# Reading the interface of a minibinder for an XRE family regulator

The target is a DNA-binding transcriptional regulator of the XRE family from Betaproteobacteria, or possibly one domain of it. The site lies near its C-terminus, on helices rich in leucine and isoleucine and the adjoining loops.

Target sequence: MDKNEQRLKMIGASIKRKREETGYTQKLVAEHLDITEKTYSEYERGKTQPPLLKLIAIAEFFECRLDELLVGISPAPDDQAQHIASLLHGLKRADRHHIVKIVEKIVLIAKGKIKVDT

The binder has 73 residues and meets the site with two helices.

Starting sequence: SMTREEIEAEKLRRRRNLATQLNIERREFRAYLRRSGGGGEQSARVLDIVLNYLGRKHNREYYRDYIRKLRAQ

Predicted complex (target, then binder):
């Protein structure tokens, strides 16, 4: 399978999932985007590449970030990050909050914003 | 411009600083769990997963920056 063909299928799957979360039909979304229902369906099936500005409009319509439509195209970090988020939600709130504070500190240290504690 | 030796020394220093901090946070979180009355083995395991992810991510970003600096010379 061509690498770009796989990417288009992943983008299309993300678009479809966002539409299904709203309950909107493909026709309704296509009308909002000023494209045919056939063209929109091809986007969801990964048959046609959405132009960049259409992909941005889709993200705006679903009120999501553009990178949420690119899930699975970024390698392992996005998949690992989603797994980590799931694990954190399984913890007690106090433990989750404490871990989040640790993460915030480590990110600042990795960026050189604060010094390493001793 | 930096020599290869200076670049490798800085790379090692940054890795050691992050590893030191990760170990501190692991130890302090386990102490927090003990103060919280036990039952925190899953929370400790999740923290280890999170910190290993952050450590790998930081190391990849540093390597990318190192290569970018070499290409700019």

Every structure and outcome here is computed rather than measured, with each effect inferred by comparing predicted interfaces. Each mutant is made from, and judged against, the working design, meaning the best one so far. Mutations are always in the binder.

## Leu22→Lys

What happens when Leu22, in helix 1, becomes lysine? Predicted affinity is much lower. The leucine rests against the target's Ile106, whereas the mutant cannot be placed reliably on the target. Putting a charge against that hydrophobic side chain is probably costly.

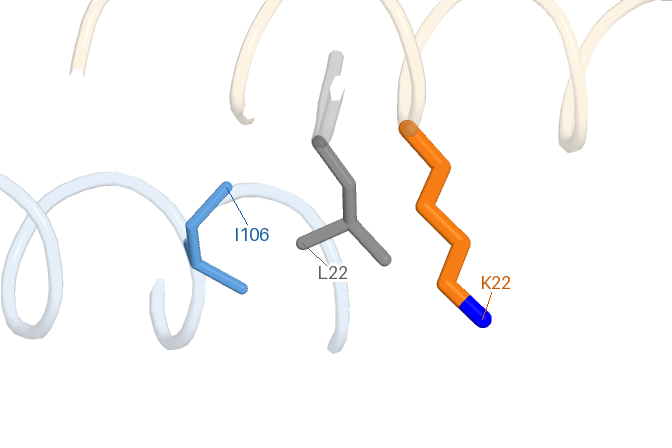
Leu22→Lys laid onto the earlier pose, with the old side chain gray, the new one orange and target Ile106 blue. Here and below, any dashes link polar atoms that lie close in one sampled model; the discussion ignores those that don't recur across predictions.

## Thr20→Met and Val46→Pro

How does the binder fare with Thr20→Met in helix 1 and Val46→Pro in helix 2? Its predicted affinity is far lower, and no dependable pose emerges. Thr20 has no consistent partner, while Val46 nestles among target Leu87, Leu88 and Leu91. Proline may distort the helix there, though neither mutation is tested alone.

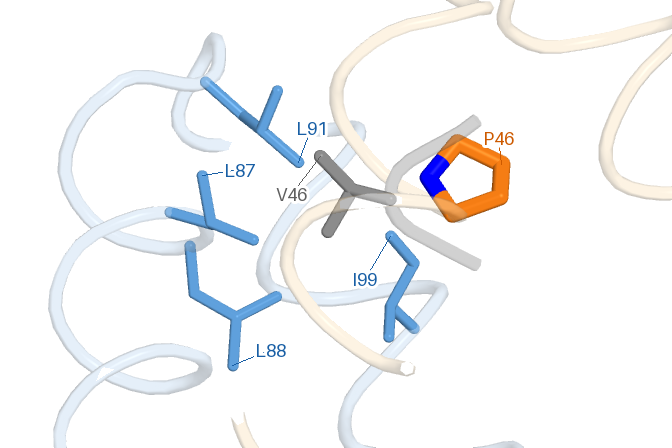
Val46→Pro laid onto the earlier pose, beside target Leu87, Leu88, Leu91 and Ile99.

## Asn17→Asp and Ser36→Arg

What do Asn17→Asp and Ser36→Arg, both in helix 1, do together? Predicted affinity is higher, and this mutant becomes the working design. Position 17 touches target Val116 before and after. Ser36 has no regular contact, but the longer arginine reaches target Asp95 and forms a salt bridge, despite the like charge of target Lys92 nearby. That bridge is a plausible cause, but the mutations arrive together and the pose shifts, so the credit stays uncertain.

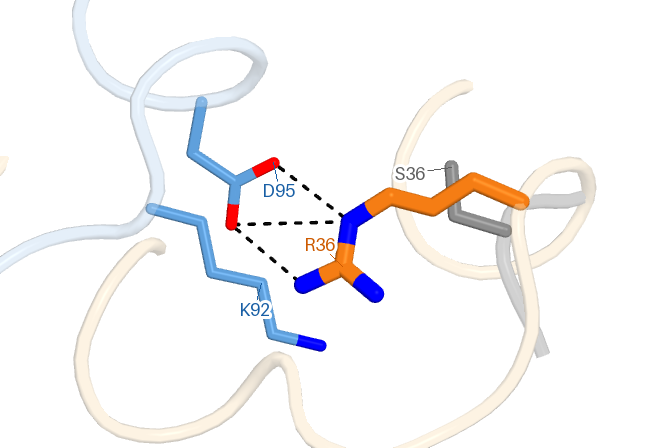
Ser36→Arg with target Lys92 and Asp95.

## Leu22→Phe and Leu33→Val

Where do Leu22→Phe and Leu33→Val, in helix 1, leave us? With much lower predicted affinity and an uncertain pose. Leu22 lies against target Ile106, while Leu33 only grazes target Asp95. Phenylalanine is hydrophobic but may be too bulky here; alternatively, valine, a poorer helix former than leucine, may weaken the helix.

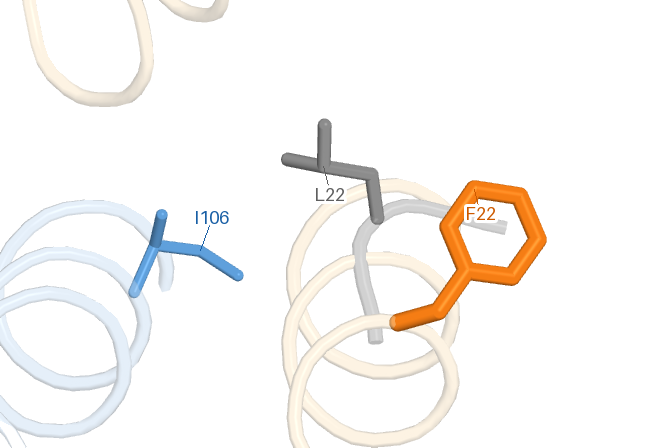
Leu22→Phe laid onto the earlier pose, next to target Ile106.

## Phe29→Val and Leu47→Val

What if Phe29 in helix 1 and Leu47 in helix 2 both become valine? Predicted affinity is far lower. Phe29 covers target His98, Ile99 and Ile102, and Leu47 meets the same isoleucines from the other helix. The mutant finds no clear placement, perhaps because the short valines leave this shared patch unfilled.

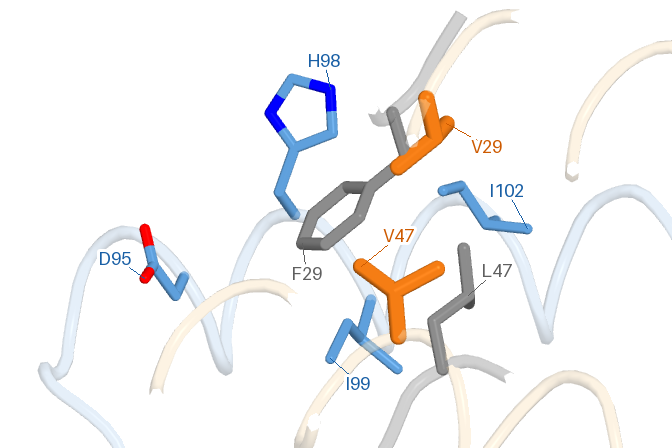
Phe29→Val and Leu47→Val laid onto the earlier pose, with target His98, Ile99 and Ile102.

## Gln21→Tyr

How does tyrosine compare with Gln21 in helix 1? It gives lower predicted affinity. The glutamine lies along target Ile106, Ile109 and Val116 and hydrogen-bonds to the backbone of target Asp117. Tyrosine keeps Ile109 and Val116 but loses Ile106 and the hydrogen bond. The binder also shifts, and its Asp17 leaves Val116. The rigid ring seems unable to reproduce glutamine's mix of packing and polar contact.

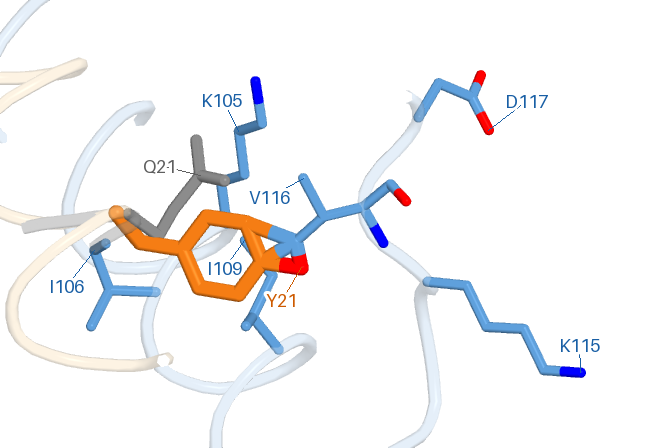
Gln21→Tyr among target Ile106, Ile109, Val116 and Asp117.

## Phe29→Val and Leu47→Ile

What comes of pairing Phe29→Val with Leu47→Ile? Predicted affinity is much lower, with no trustworthy pose. Isoleucine preserves the size of the leucine facing target Ile99 and Ile102, so suspicion falls on the loss of the Phe29 ring. Its different branching could matter too, however.

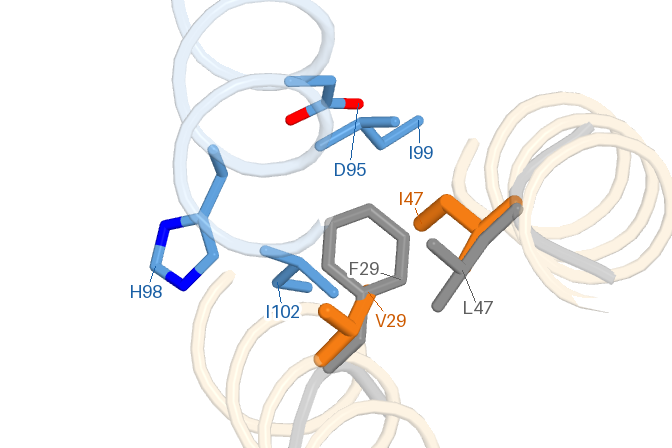
Phe29→Val and Leu47→Ile laid onto the earlier pose, with target His98, Ile99 and Ile102.

## Val50→Tyr and Arg56→Glu

What is the effect of Val50→Tyr and Arg56→Glu in helix 2? Predicted affinity is lower. Val50 only brushes target Ile84 and Val103, and tyrosine presses against both, as well as target Leu88. However, glutamate loses the hydrogen bond from Arg56 to target Gln80, and binder Ile49 parts from target Leu87. These losses may outweigh the added packing.

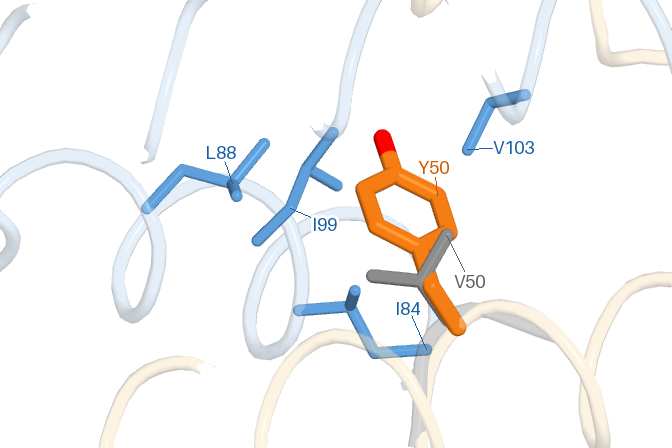
Val50→Tyr with target Ile84, Leu88, Ile99 and Val103.

## Tyr32→Thr and Val46→Met

And Tyr32→Thr in helix 1, together with Val46→Met in helix 2? This mutant has far lower predicted affinity and cannot be positioned with confidence. Tyr32 hydrogen-bonds to target Asp95 and leans on both it and target His98. Threonine is probably too short to do the same, while methionine may crowd the target leucines around position 46.

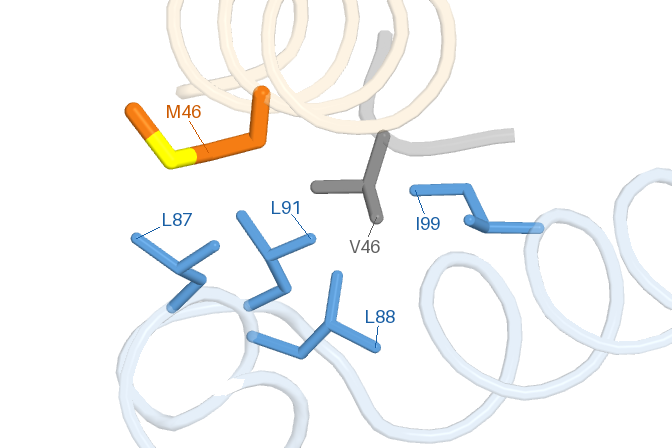
Val46→Met with target Leu87, Leu88, Leu91 and Ile99.

## Gln21→Leu

What does leucine do in place of Gln21? Predicted affinity comes out lower. Leucine still touches target Ile106 and Ile109, but gives up target Val116 and cannot hydrogen-bond to the backbone of target Asp117. As the pose shifts, binder Glu25 gains packing against target Lys105 and binder Asp17 loses Val116. Both replacements for Gln21 drop the backbone bond, suggesting that it helps hold the target's tail.

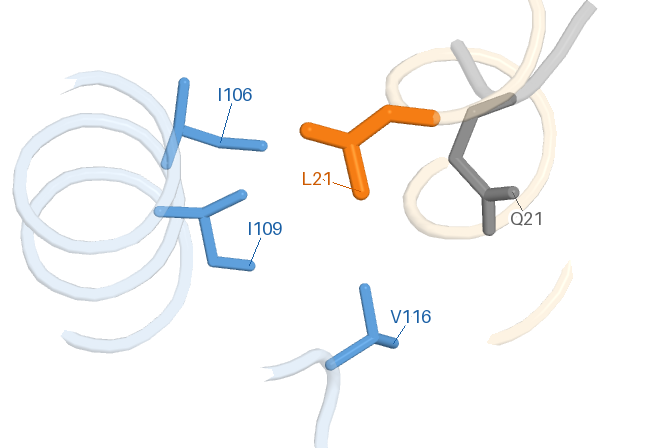
Gln21→Leu near target Ile106, Ile109 and Val116, with the old binder laid onto the new pose.

## Phe29→Asn and Val46→Phe

How do Phe29→Asn and Val46→Phe work out? Predicted affinity is much lower, and the pose is unresolved. Asparagine offers a small polar group where a ring covered target Ile99 and Ile102, while phenylalanine adds bulk where valine fitted among the target's leucines. Either mismatch could be responsible.

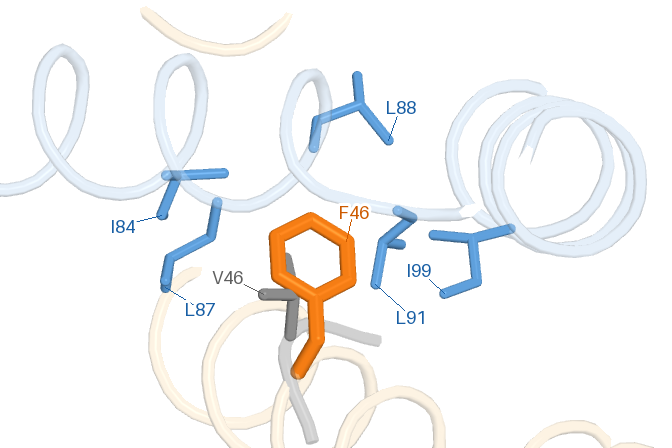
Val46→Phe with target Ile84, Leu87, Leu88, Leu91 and Ile99.

## Glu25→Val and Phe29→Val

What if Glu25 and Phe29, a turn apart in helix 1, both become valine? The result is far lower predicted affinity, without a reliable pose. Glu25 touches target Ile102 and forms a salt bridge with target Lys105. Valine can supply neither that charge nor the broad surface of Phe29, so both losses may count.

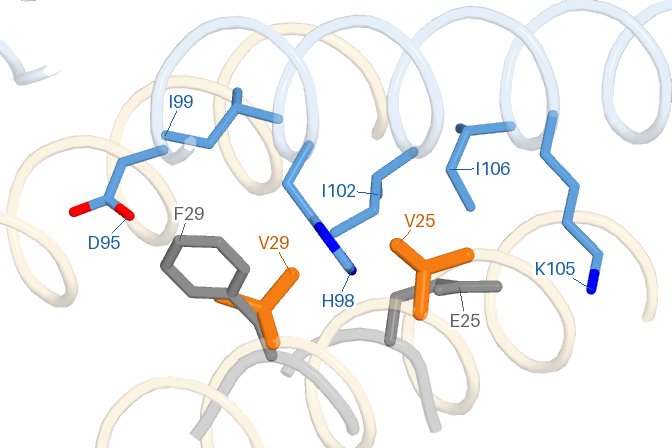
Glu25→Val and Phe29→Val laid onto the earlier pose, with target His98, Ile99, Ile102 and Lys105.

## Phe29→Met

What does Phe29→Met do on its own? Predicted affinity is much lower. This change opposite target His98, Ile99 and Ile102 is enough to leave the binder without a convincing placement. Methionine is hydrophobic and fairly large, so the patch appears to need something more specific, probably the flat, rigid ring.

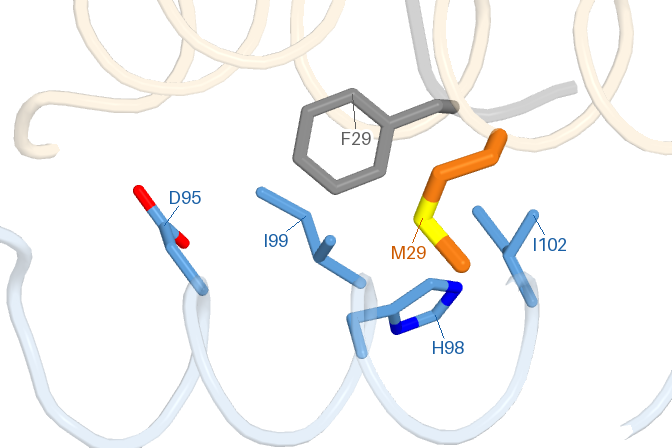
Phe29→Met laid onto the earlier pose, with target Asp95, His98, Ile99 and Ile102.

## Leu12→Glu

What follows when Leu12, in helix 1, becomes glutamate? Predicted affinity is about the same, and the working design keeps its leucine. Neither side chain makes lasting contact with the target, which likely explains why a new charge matters so little here.

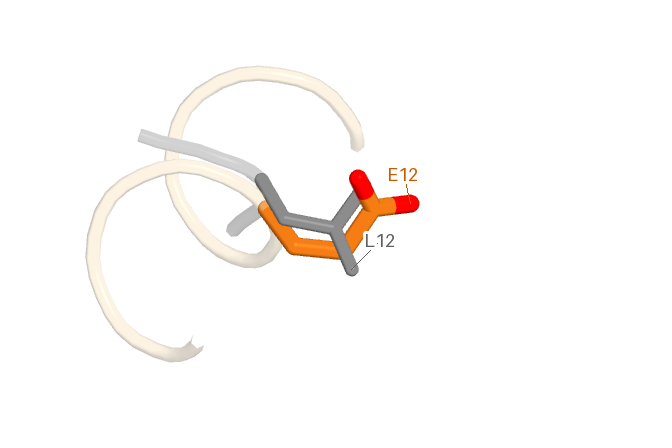
Leu12→Glu, with the old binder laid onto the new pose and no target residue close enough to draw.

## Phe29→Asp

How about aspartate in place of Phe29? Predicted affinity is far lower, and no clear pose is found. Aspartate removes the ring and would set a charge against target Ile99 and Ile102. As with methionine, the result points to a need for a broad nonpolar face.

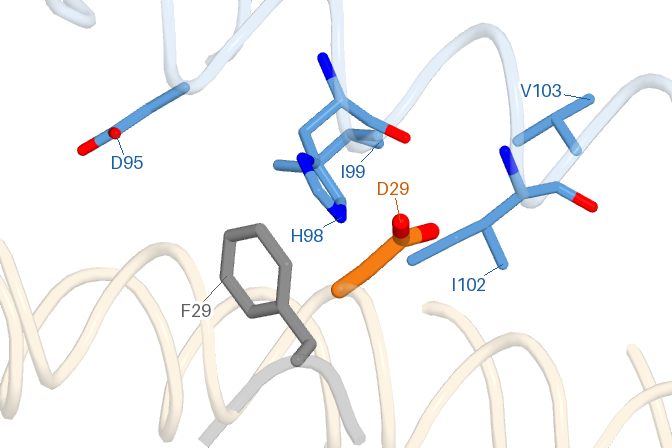
Phe29→Asp laid onto the earlier pose, with target His98, Ile99, Ile102 and Val103.

## Glu25→Trp and Tyr32→Leu

What do we get from Glu25→Trp with Tyr32→Leu? Much lower predicted affinity, with the binder's position left in doubt. Tryptophan cannot make the salt bridge to target Lys105, nor leucine the hydrogen bond to target Asp95. Those charged residues may need polar partners, although tryptophan's bulk could also be to blame.

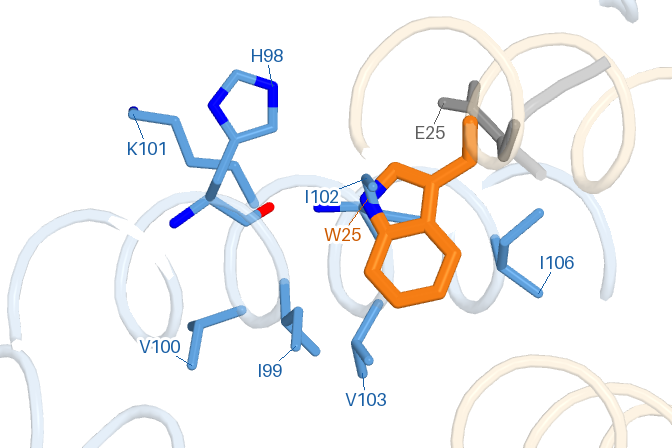
Glu25→Trp laid onto the earlier pose, with target His98, Lys101, Ile102 and Ile106.

## Tyr63→Glu

What happens when Tyr63, in helix 2, becomes glutamate? Predicted affinity is higher, and the mutation joins the working design. Neither residue has a steady partner on the target, but the neighbouring binder Tyr62 gains a hydrogen bond to the backbone of target Ala110. The effect seems indirect, and the contacts do not show how it arises.

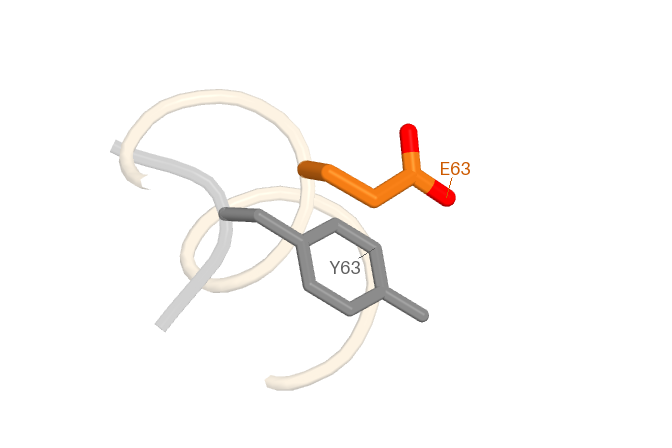
Tyr63→Glu, with no target residue close enough to draw.

## Tyr62→Phe

What does removing a hydroxyl through Tyr62→Phe do? Predicted affinity is essentially unchanged, and the tyrosine stays. Phenylalanine still rests on target Ala110 but loses the backbone hydrogen bond, while binder Glu25 loses touch with target Ile106. That bond therefore seems to add little, and is a doubtful explanation for the gain from Tyr63→Glu.

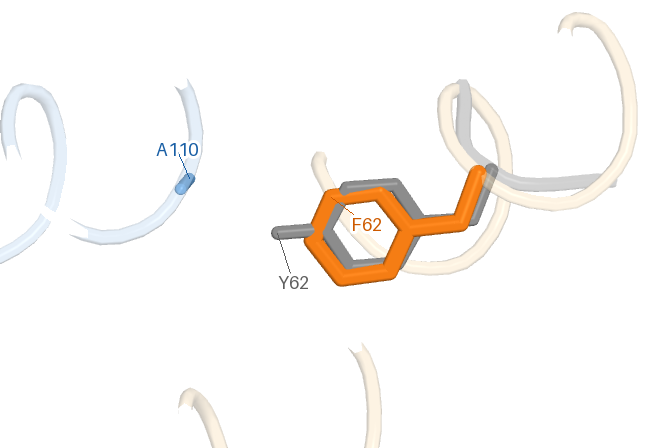
Tyr62→Phe beside target Ala110.

## The design with Asn17→Asp, Ser36→Arg and Tyr63→Glu

The best design of the series carries these three mutations. Its predicted affinity is much higher than that of the starting design, and its interface is modelled with confidence.

Final sequence: SMTREEIEAEKLRRRRDLATQLNIERREFRAYLRRRGGGGEQSARVLDIVLNYLGRKHNREYERDYIRKLRAQ

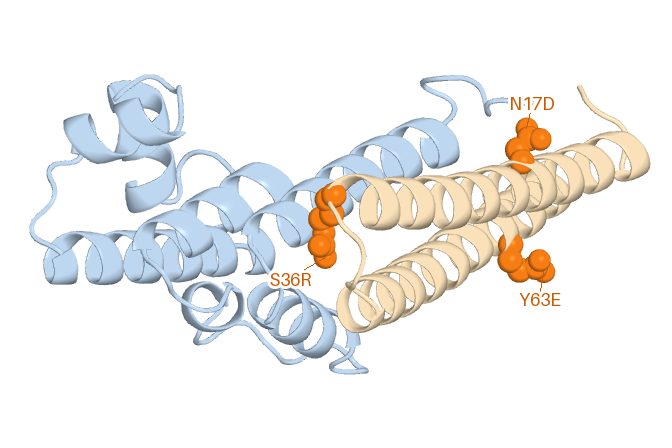
The whole final complex, with the target pale blue, the binder pale orange and the side chains that differ from the start as orange spheres.

So what does this target want from a binder? The predictions favor a closely fitted hydrophobic centre. The clearest cases are phenylalanine at binder position 29, over target His98, Ile99 and Ile102, and leucine at 22, against target Ile106. Binder Val46 and Leu47 also appear worth keeping, though they change only in paired mutants. Binder Ile49, Tyr53, Leu54 and His58 extend the contact along helix 2 but are untested.

Around that centre, the predictions favor polar side chains that can reach their partners, notably glutamine at 21 for the backbone of target Asp117. Paired mutants give less direct support to glutamate at 25 for target Lys105, and to tyrosine at 32 and arginine at 36 for target Asp95, the arginine arriving with aspartate at 17. Farther out, glutamate is preferred to tyrosine at 63, and either tyrosine or phenylalanine serves at 62.

The predictions argue against putting a charge at 22 or 29, giving up the ring at 29, or trading Gln21 for a more hydrophobic residue. Less certainly, they also disfavor proline or extra bulk at 46.